The target is the CheX-like domain-containing chemotaxis phosphatase protein from Acidobacteriaceae, or possibly one domain of it: MSVEQISATLQTAMTEVLESMCFILPGEPVDMAAFAGEPWMEHTLTFHGPEEGRFGIRAPRPVAVRIASDFLGEDPVDLSEQQVGEVMNELANMVCGNVLGHCYHDHAFALTSPTMMNPVTQEQGAQFDWEEGVLVAWVKTY

The starting design is a 64-residue minibinder: SINEVFKNMRKIREKLAEEFPDENPFGFPYEVVREGDEWVLVLTLRNVTVYVDEDGEIIRVERH

Predicted starting complex, target first:
Amino acid sequence: MSVEQISATLQTAMTEVLESMCFILPGEPVDMAAFAGEPWMEHTLTFHGPEEGRFGIRAPRPVAVRIASDFLGEDPVDLSEQQVGEVMNELANMVCGNVLGHCYHDHAFALTSPTMMNPVTQEQGAQFDWEEGVLVAWVKTY
Amino acid sequence: SINEVFKNMRKIREKLAEEFPDENPFGFPYEVVREGDEWVLVLTLRNVTVYVDEDGEIIRVERH
Repeated sequence: MSVEQISATLQTAMTEVLESMCFILPGEPVDMAAFAGEPWMEHTLTFHGPEEGRFGIRAPRPVAVRIASDFLGEDPVDLSEQQVGEVMNELANMVCGNVLGHCYHDHAFALTSPTMMNPVTQEQGAQFDWEEGVLVAWVKTY
Repeated sequence: SINEVFKNMRKIREKLAEEFPDENPFGFPYEVVREGDEWVLVLTLRNVTVYVDEDGEIIRVERH
């Protein structure tokens, strides 16, 4: 899998999942100054199949809270940290599964349960932008 | 394709929460496997294993 193909697949997966999960469409990049000083949340998993590797997503915490609010249909003030983390774990599952479905379309594969990564990694990947947020997804094969 | 299932996992999770209220419907381990001529999503929860077809329908449940 070439770097260009991986990046395109990551973009496609994030687009498909964010649209279906949260009705989020790509748009003008958010002004990142809005998230200055905010921690990022990163959720990672391992996968097994034709290739072995790790997958992760990360977003600024306010973005993760908004995604969780939309996904659960709850006001942000009513969300616990656990609920936000659980939605982000599910988002990681959905995006990774979509990526692997595109890359390994005729092969079986398996994903471990996602977990929050502390500290946030510096893995390079694809960035999905919209007016209110940003999501980064990355894949690393062994 | 199994990709449509992943785009609609919210719907599947809602079904799981309704049918298995004691299970955590988030972030569970899963496999994509071939059964006959179909792709099947295998979801391993705490007390049950749930099998989901390409249309997002639960086709089999195994209690642990």

The site on the target combines helical residues, including Met21, Phe71, Glu90, Asn93, Met94 and Gly97, with a strand running from Phe109 to Leu111 and the neighboring loops. The binder faces it with its first helix, the following loop and its first two strands. Every structure and outcome here is computed, and none comes from a binding measurement.

Problem: Rate Arg10→Met, in the binder's first helix, as positive, negative or null for predicted affinity.

Solution: Null, most likely. Arginine donates a hydrogen bond to the backbone of target Met21, whereas methionine lies against target Phe71 and Met94. The nonpolar contact seems to repay the lost bond and little more, so Arg10 stays.

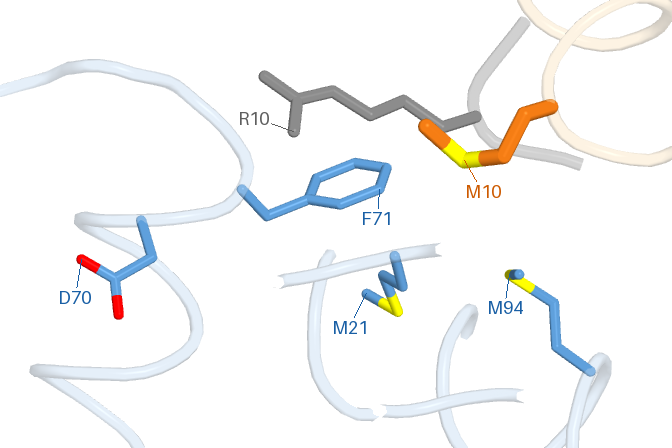
Arg10→Met near target Met21, Asp70, Phe71 and Met94, with the old side chain gray, the new one orange and the target's residues blue. Only one of the repeated predictions is pictured each time, with dashes for its possible hydrogen bonds; the text goes by what most predictions agree on, which may be fewer bonds.

Problem: Does Ser1→Met, at the binder's amino terminus, push predicted affinity up or down?

Solution: Up. Serine has no lasting contact with the target, while the longer methionine reaches target His105. That added packing may explain the gain, and Met1 becomes part of the best design so far.

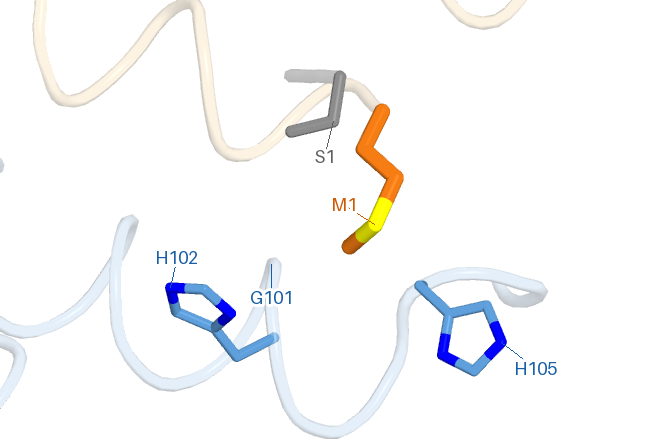
Ser1→Met near target Gly101, His102 and His105.

Problem: Does Val32→Glu, in the binder's first strand, disrupt association with the target?

Solution: Yes, association is predicted to suffer severely. Valine rests against target Phe109, and their backbones are hydrogen-bonded. With glutamate the binder cannot be placed reliably, so the new contacts are unknown. Burying a charge beside an aromatic ring is a plausible cause, and Val32 remains.

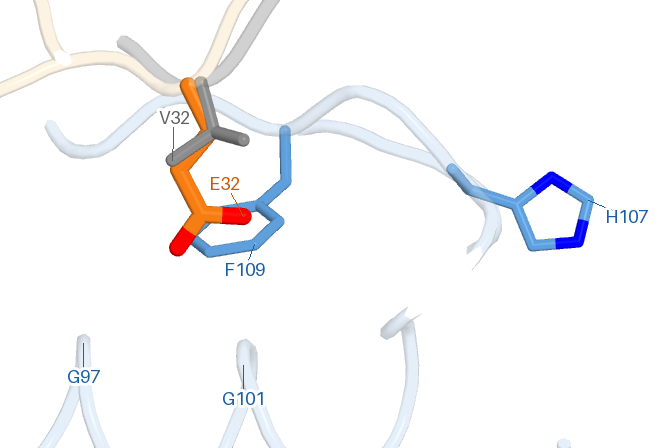
Val32→Glu, laid onto the earlier design's pose, near target Gly97, Gly101, His107 and Phe109.

Problem: So if we introduce Trp39→His in the binder's second strand, does binding go down?

Solution: Yes, it is expected to drop. Tryptophan covers Asp106 and His107 in a target loop. The smaller, more polar histidine probably covers less, although this design's pose is too uncertain to show it. We keep Trp39.

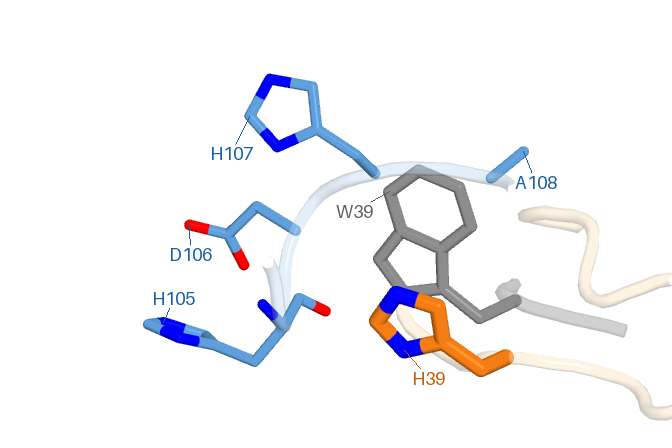
Trp39→His near target His105, Asp106, His107 and Ala108.

Problem: Is Arg10→Trp, in the binder's helix, positive, negative or null for predicted affinity?

Solution: Negative, most likely. In the best design so far, arginine hydrogen-bonds to the backbones of target Met21 and Phe71. Tryptophan instead touches target Ser20 and bonds to its backbone. Since methionine is tolerated, the position may suit a flexible chain that can reach Phe71 better than a rigid ring. Arg10 is retained.

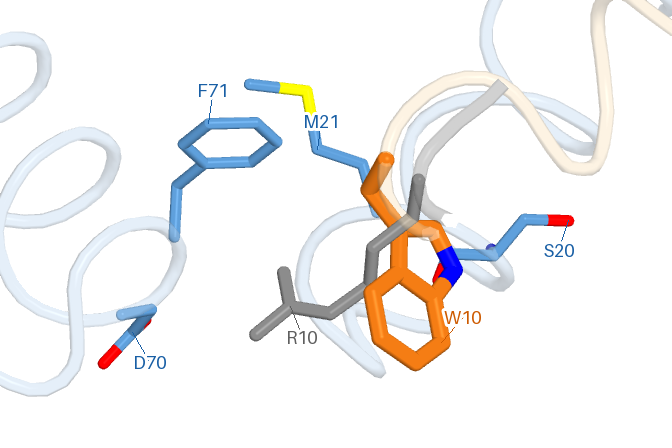
Arg10→Trp near target Ser20, Met21, Asp70 and Phe71.

Problem: What is your view on Val32→Ala in the binder's first strand: does affinity go up or down?

Solution: Down, by prediction. Alanine preserves both the backbone bond and the contact with target Phe109, but a lone methyl group presumably fills the space less well. Binder Tyr30 also loses its hydrogen bond to target Glu90. New contacts elsewhere, such as binder Pro29 with target Thr112, do not make up the difference, and valine stays.

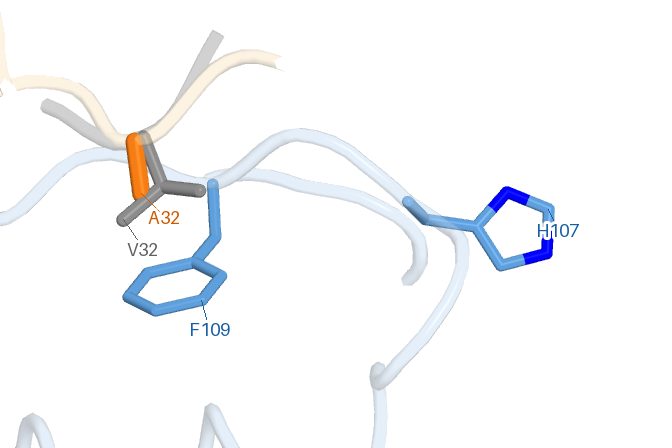
Val32→Ala near target His107 and Phe109.

Problem: Does Arg13→His, farther along the binder's helix, disrupt association?

Solution: No, the modelled association is strongly promoted. Arginine lies against target Phe71, whereas histidine packs against target Glu90 and hydrogen-bonds to it. Binder Tyr30 also settles against target Glu90 and Met94. The compact ring appears to put a bonding partner at the right distance from the carboxylate, and His13 is carried forward.

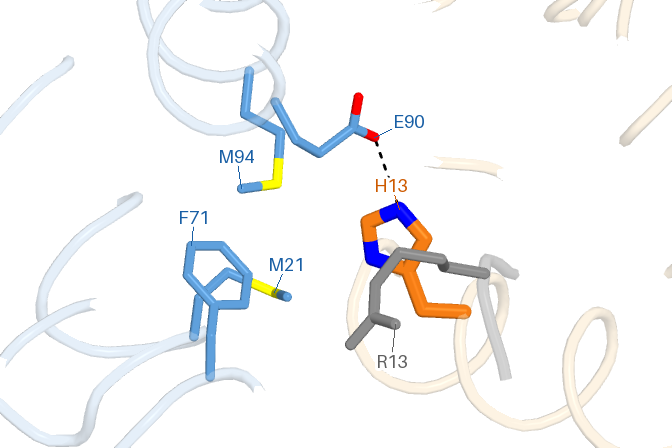
Arg13→His near target Met21, Phe71, Glu90 and Met94.

Problem: If we introduce Gly56→Ala in a binder loop, does binding go down?

Solution: No, it is predicted to go up. Neither residue has a steady contact with the target, so nothing local explains the result. Elsewhere, binder Lys7 gains contacts with target Glu16 and Ser20, and Trp39 with target Ala108, while binder Ile2 leaves target Gly101 and Phe109. Alanine might stiffen the loop, but that is conjecture. Ala56 joins the best design so far.

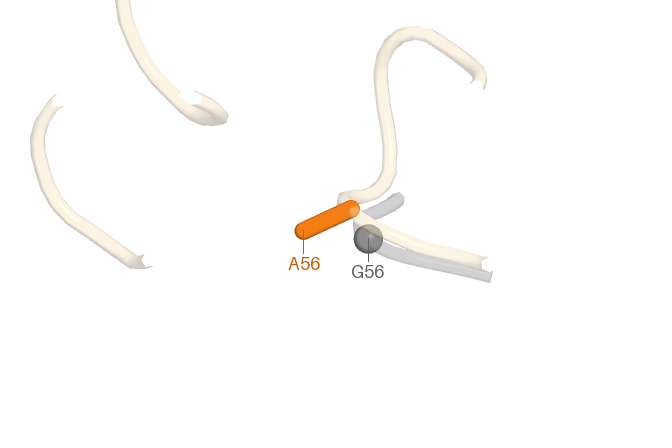
Gly56→Ala, with no target residue close enough to be drawn.

Problem: Rate Phe6→Val, in the binder's helix, as positive, negative or null for predicted affinity.

Solution: Negative, most likely. The phenyl ring spans target Gly97, Asn98 and Phe109, while valine reaches only Gly97. Nearby, binder Asn3 loses its hydrogen bonds to target Asn98 and its contact with Gly101. A large ring seems to seat this end of the helix, so Phe6 is kept.

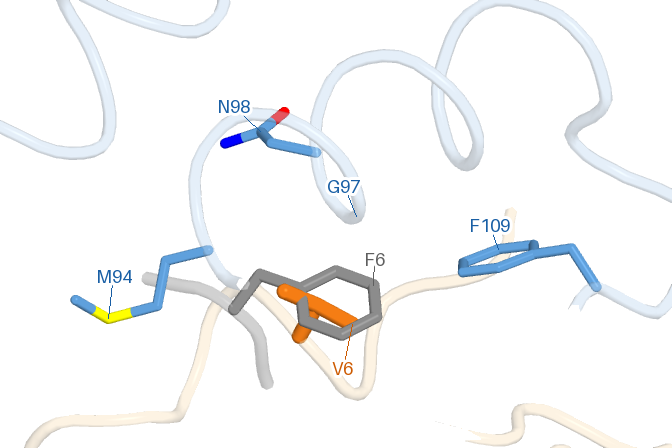
Phe6→Val near target Met94, Gly97, Asn98 and Phe109.

Problem: Which way does Phe28→Tyr, in the loop after the binder's helix, push affinity?

Solution: Neither direction, the prediction suggests. Both residues hydrogen-bond to target Asn93 through their backbone, which an added ring hydroxyl need not disturb. Small gains elsewhere, including binder Phe26 touching target Val87, bring no clear benefit. Phe28 stays.

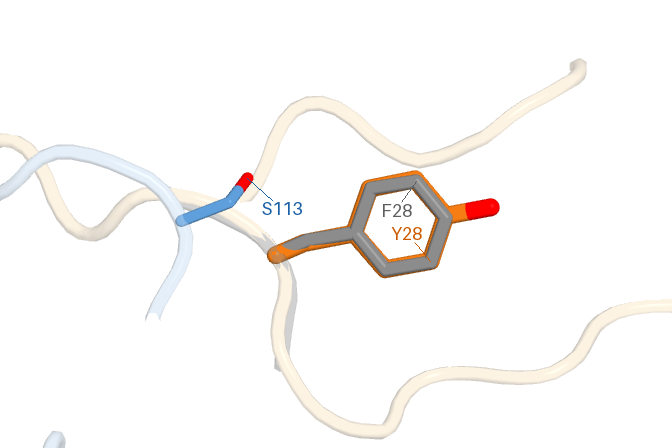
Phe28→Tyr near target Ser113.

Problem: Does Tyr30→Phe, in the binder's first strand, disrupt association?

Solution: Yes, the computed association weakens. Phenylalanine still lies against target Asn93 and Leu111 and keeps the backbone bond to Leu111, but the hydrogen bond and packing with target Glu90 disappear. The hydroxyl is the only chemical difference, so its bond to the carboxylate probably matters. We keep Tyr30.

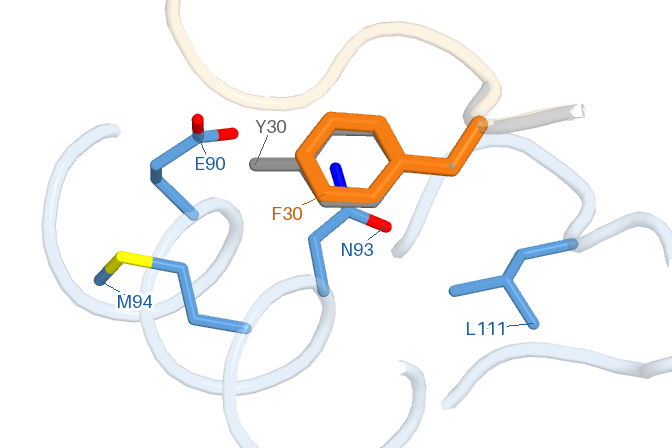
Tyr30→Phe near target Glu90, Asn93, Met94 and Leu111.

Problem: So if we introduce Asn8→Gln in the binder's helix, does binding go down?

Solution: No, it is predicted to hold steady. Either amide only grazes target Met21, so the extra length has little to act on. Binder Asn3 trades a bond to the backbone of target Asn98 for one to target His102. Asn8 remains.

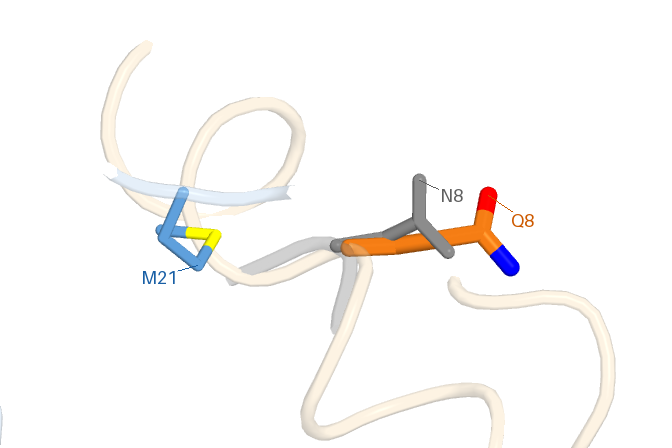
Asn8→Gln near target Met21.

Problem: Would you rate Val32→Thr, in the binder's first strand, as positive, negative or null for predicted affinity?

Solution: Negative, most likely. Threonine keeps valine's contacts with target Phe109 and even adds a hydrogen bond to that residue's backbone. The shapes are similar, which suggests that exchanging a methyl for a hydroxyl costs more in this nonpolar setting than the bond returns. The replacement is dropped.

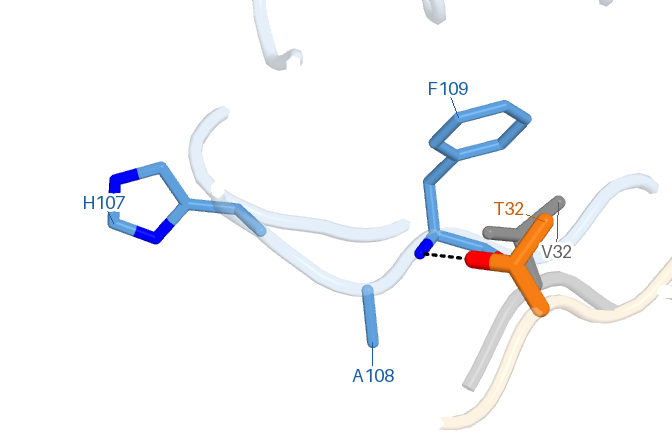
Val32→Thr near target His107, Ala108 and Phe109.

Problem: Does His13→Thr, in the binder's helix, move affinity up or down?

Solution: Sharply down, by prediction. Histidine in the best design so far packs against target Phe71 and Glu90 and hydrogen-bonds to Glu90. Threonine hardly reaches either. Together with the arginine result, this suggests that a polar group helps here only when properly placed. His13 stays.

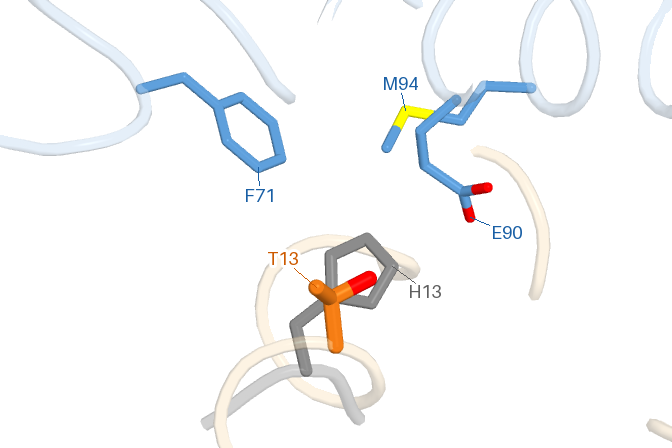
His13→Thr near target Phe71, Glu90 and Met94.

Problem: Does Val32→Trp, in the binder's first strand, disrupt association?

Solution: No, the modelled association is about unchanged. Tryptophan keeps the backbone bond to target Phe109, spreads across target Gly97, Leu100, Phe109 and Leu111, and bonds to the backbone of target His107. However, binder Phe6 loses its contact with Phe109, so the rings may compete for space. With no net gain, Val32 is retained.

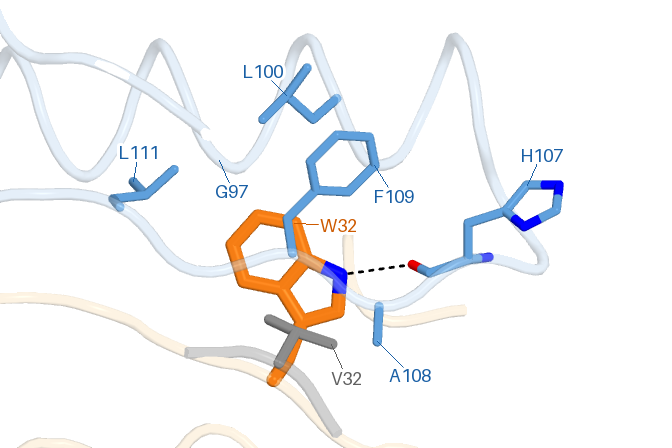
Val32→Trp near target Gly97, Leu100, His107, Ala108, Phe109 and Leu111.

Problem: And if we introduce Met9→Glu in the binder's helix, does binding go down?

Solution: Yes, it is expected to drop steeply. Methionine nestles against target Met21 and Met94. Glutamate keeps only the Met94 contact and brings its negative charge close to target Glu90. Binder Asn3 and Lys7 also lose hydrogen bonds to target Asn98 and Ser20, respectively. Repulsion and poorer nonpolar packing are the likely causes, and Met9 stays.

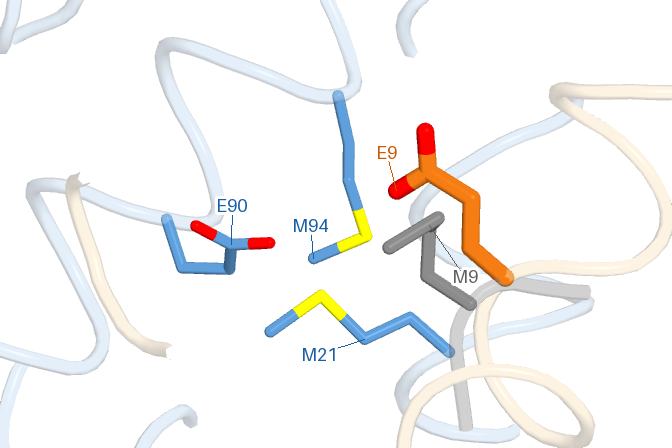
Met9→Glu near target Met21, Glu90 and Met94.

The best design overall carries Ser1→Met + Arg13→His + Gly56→Ala: MINEVFKNMRKIHEKLAEEFPDENPFGFPYEVVREGDEWVLVLTLRNVTVYVDEDAEIIRVERH

It is predicted to bind far better than the starting design, and its interface is modelled with confidence.

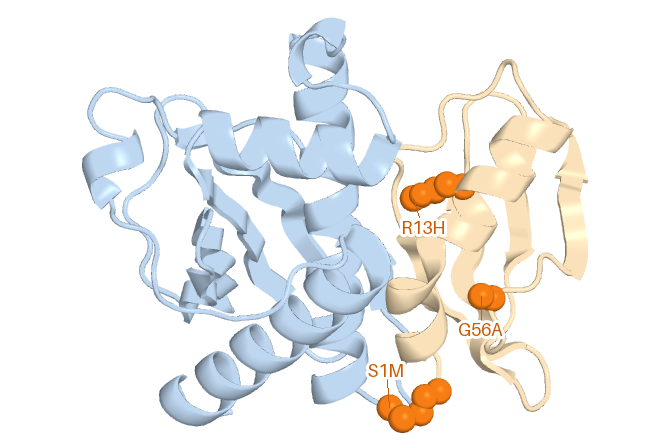
The whole final complex, with the target pale blue, the binder pale orange and the side chains that differ from the start as orange spheres.

Around target Glu90, the predictions favor well-placed hydrogen-bond donors, namely histidine at binder position 13 and tyrosine at 30. They also favor nonpolar packing from the binder's helix, with methionine at 9 against target Met21 and Met94, and phenylalanine at 6 across target Gly97, Asn98 and Phe109. Position 10 does best with a long, flexible side chain such as arginine or methionine.

Along the target's strand, the favored designs keep backbone bonds from binder positions 30 and 32 to Leu111 and Phe109. Position 32 suits a hydrophobic residue larger than alanine, with valine sufficient, and tryptophan at 39 covers the adjoining target loop. Methionine at 1 and alanine at 56 are favored for less certain reasons, as neither holds a steady contact in the final model, while positions 8 and 28 accept conservative changes.

The predictions argue most strongly against glutamate at binder position 9 or 32 and a short side chain at 13. They also disfavor smaller residues at 6, 32 or 39, threonine at 32, tryptophan at 10, and loss of the hydroxyl at 30.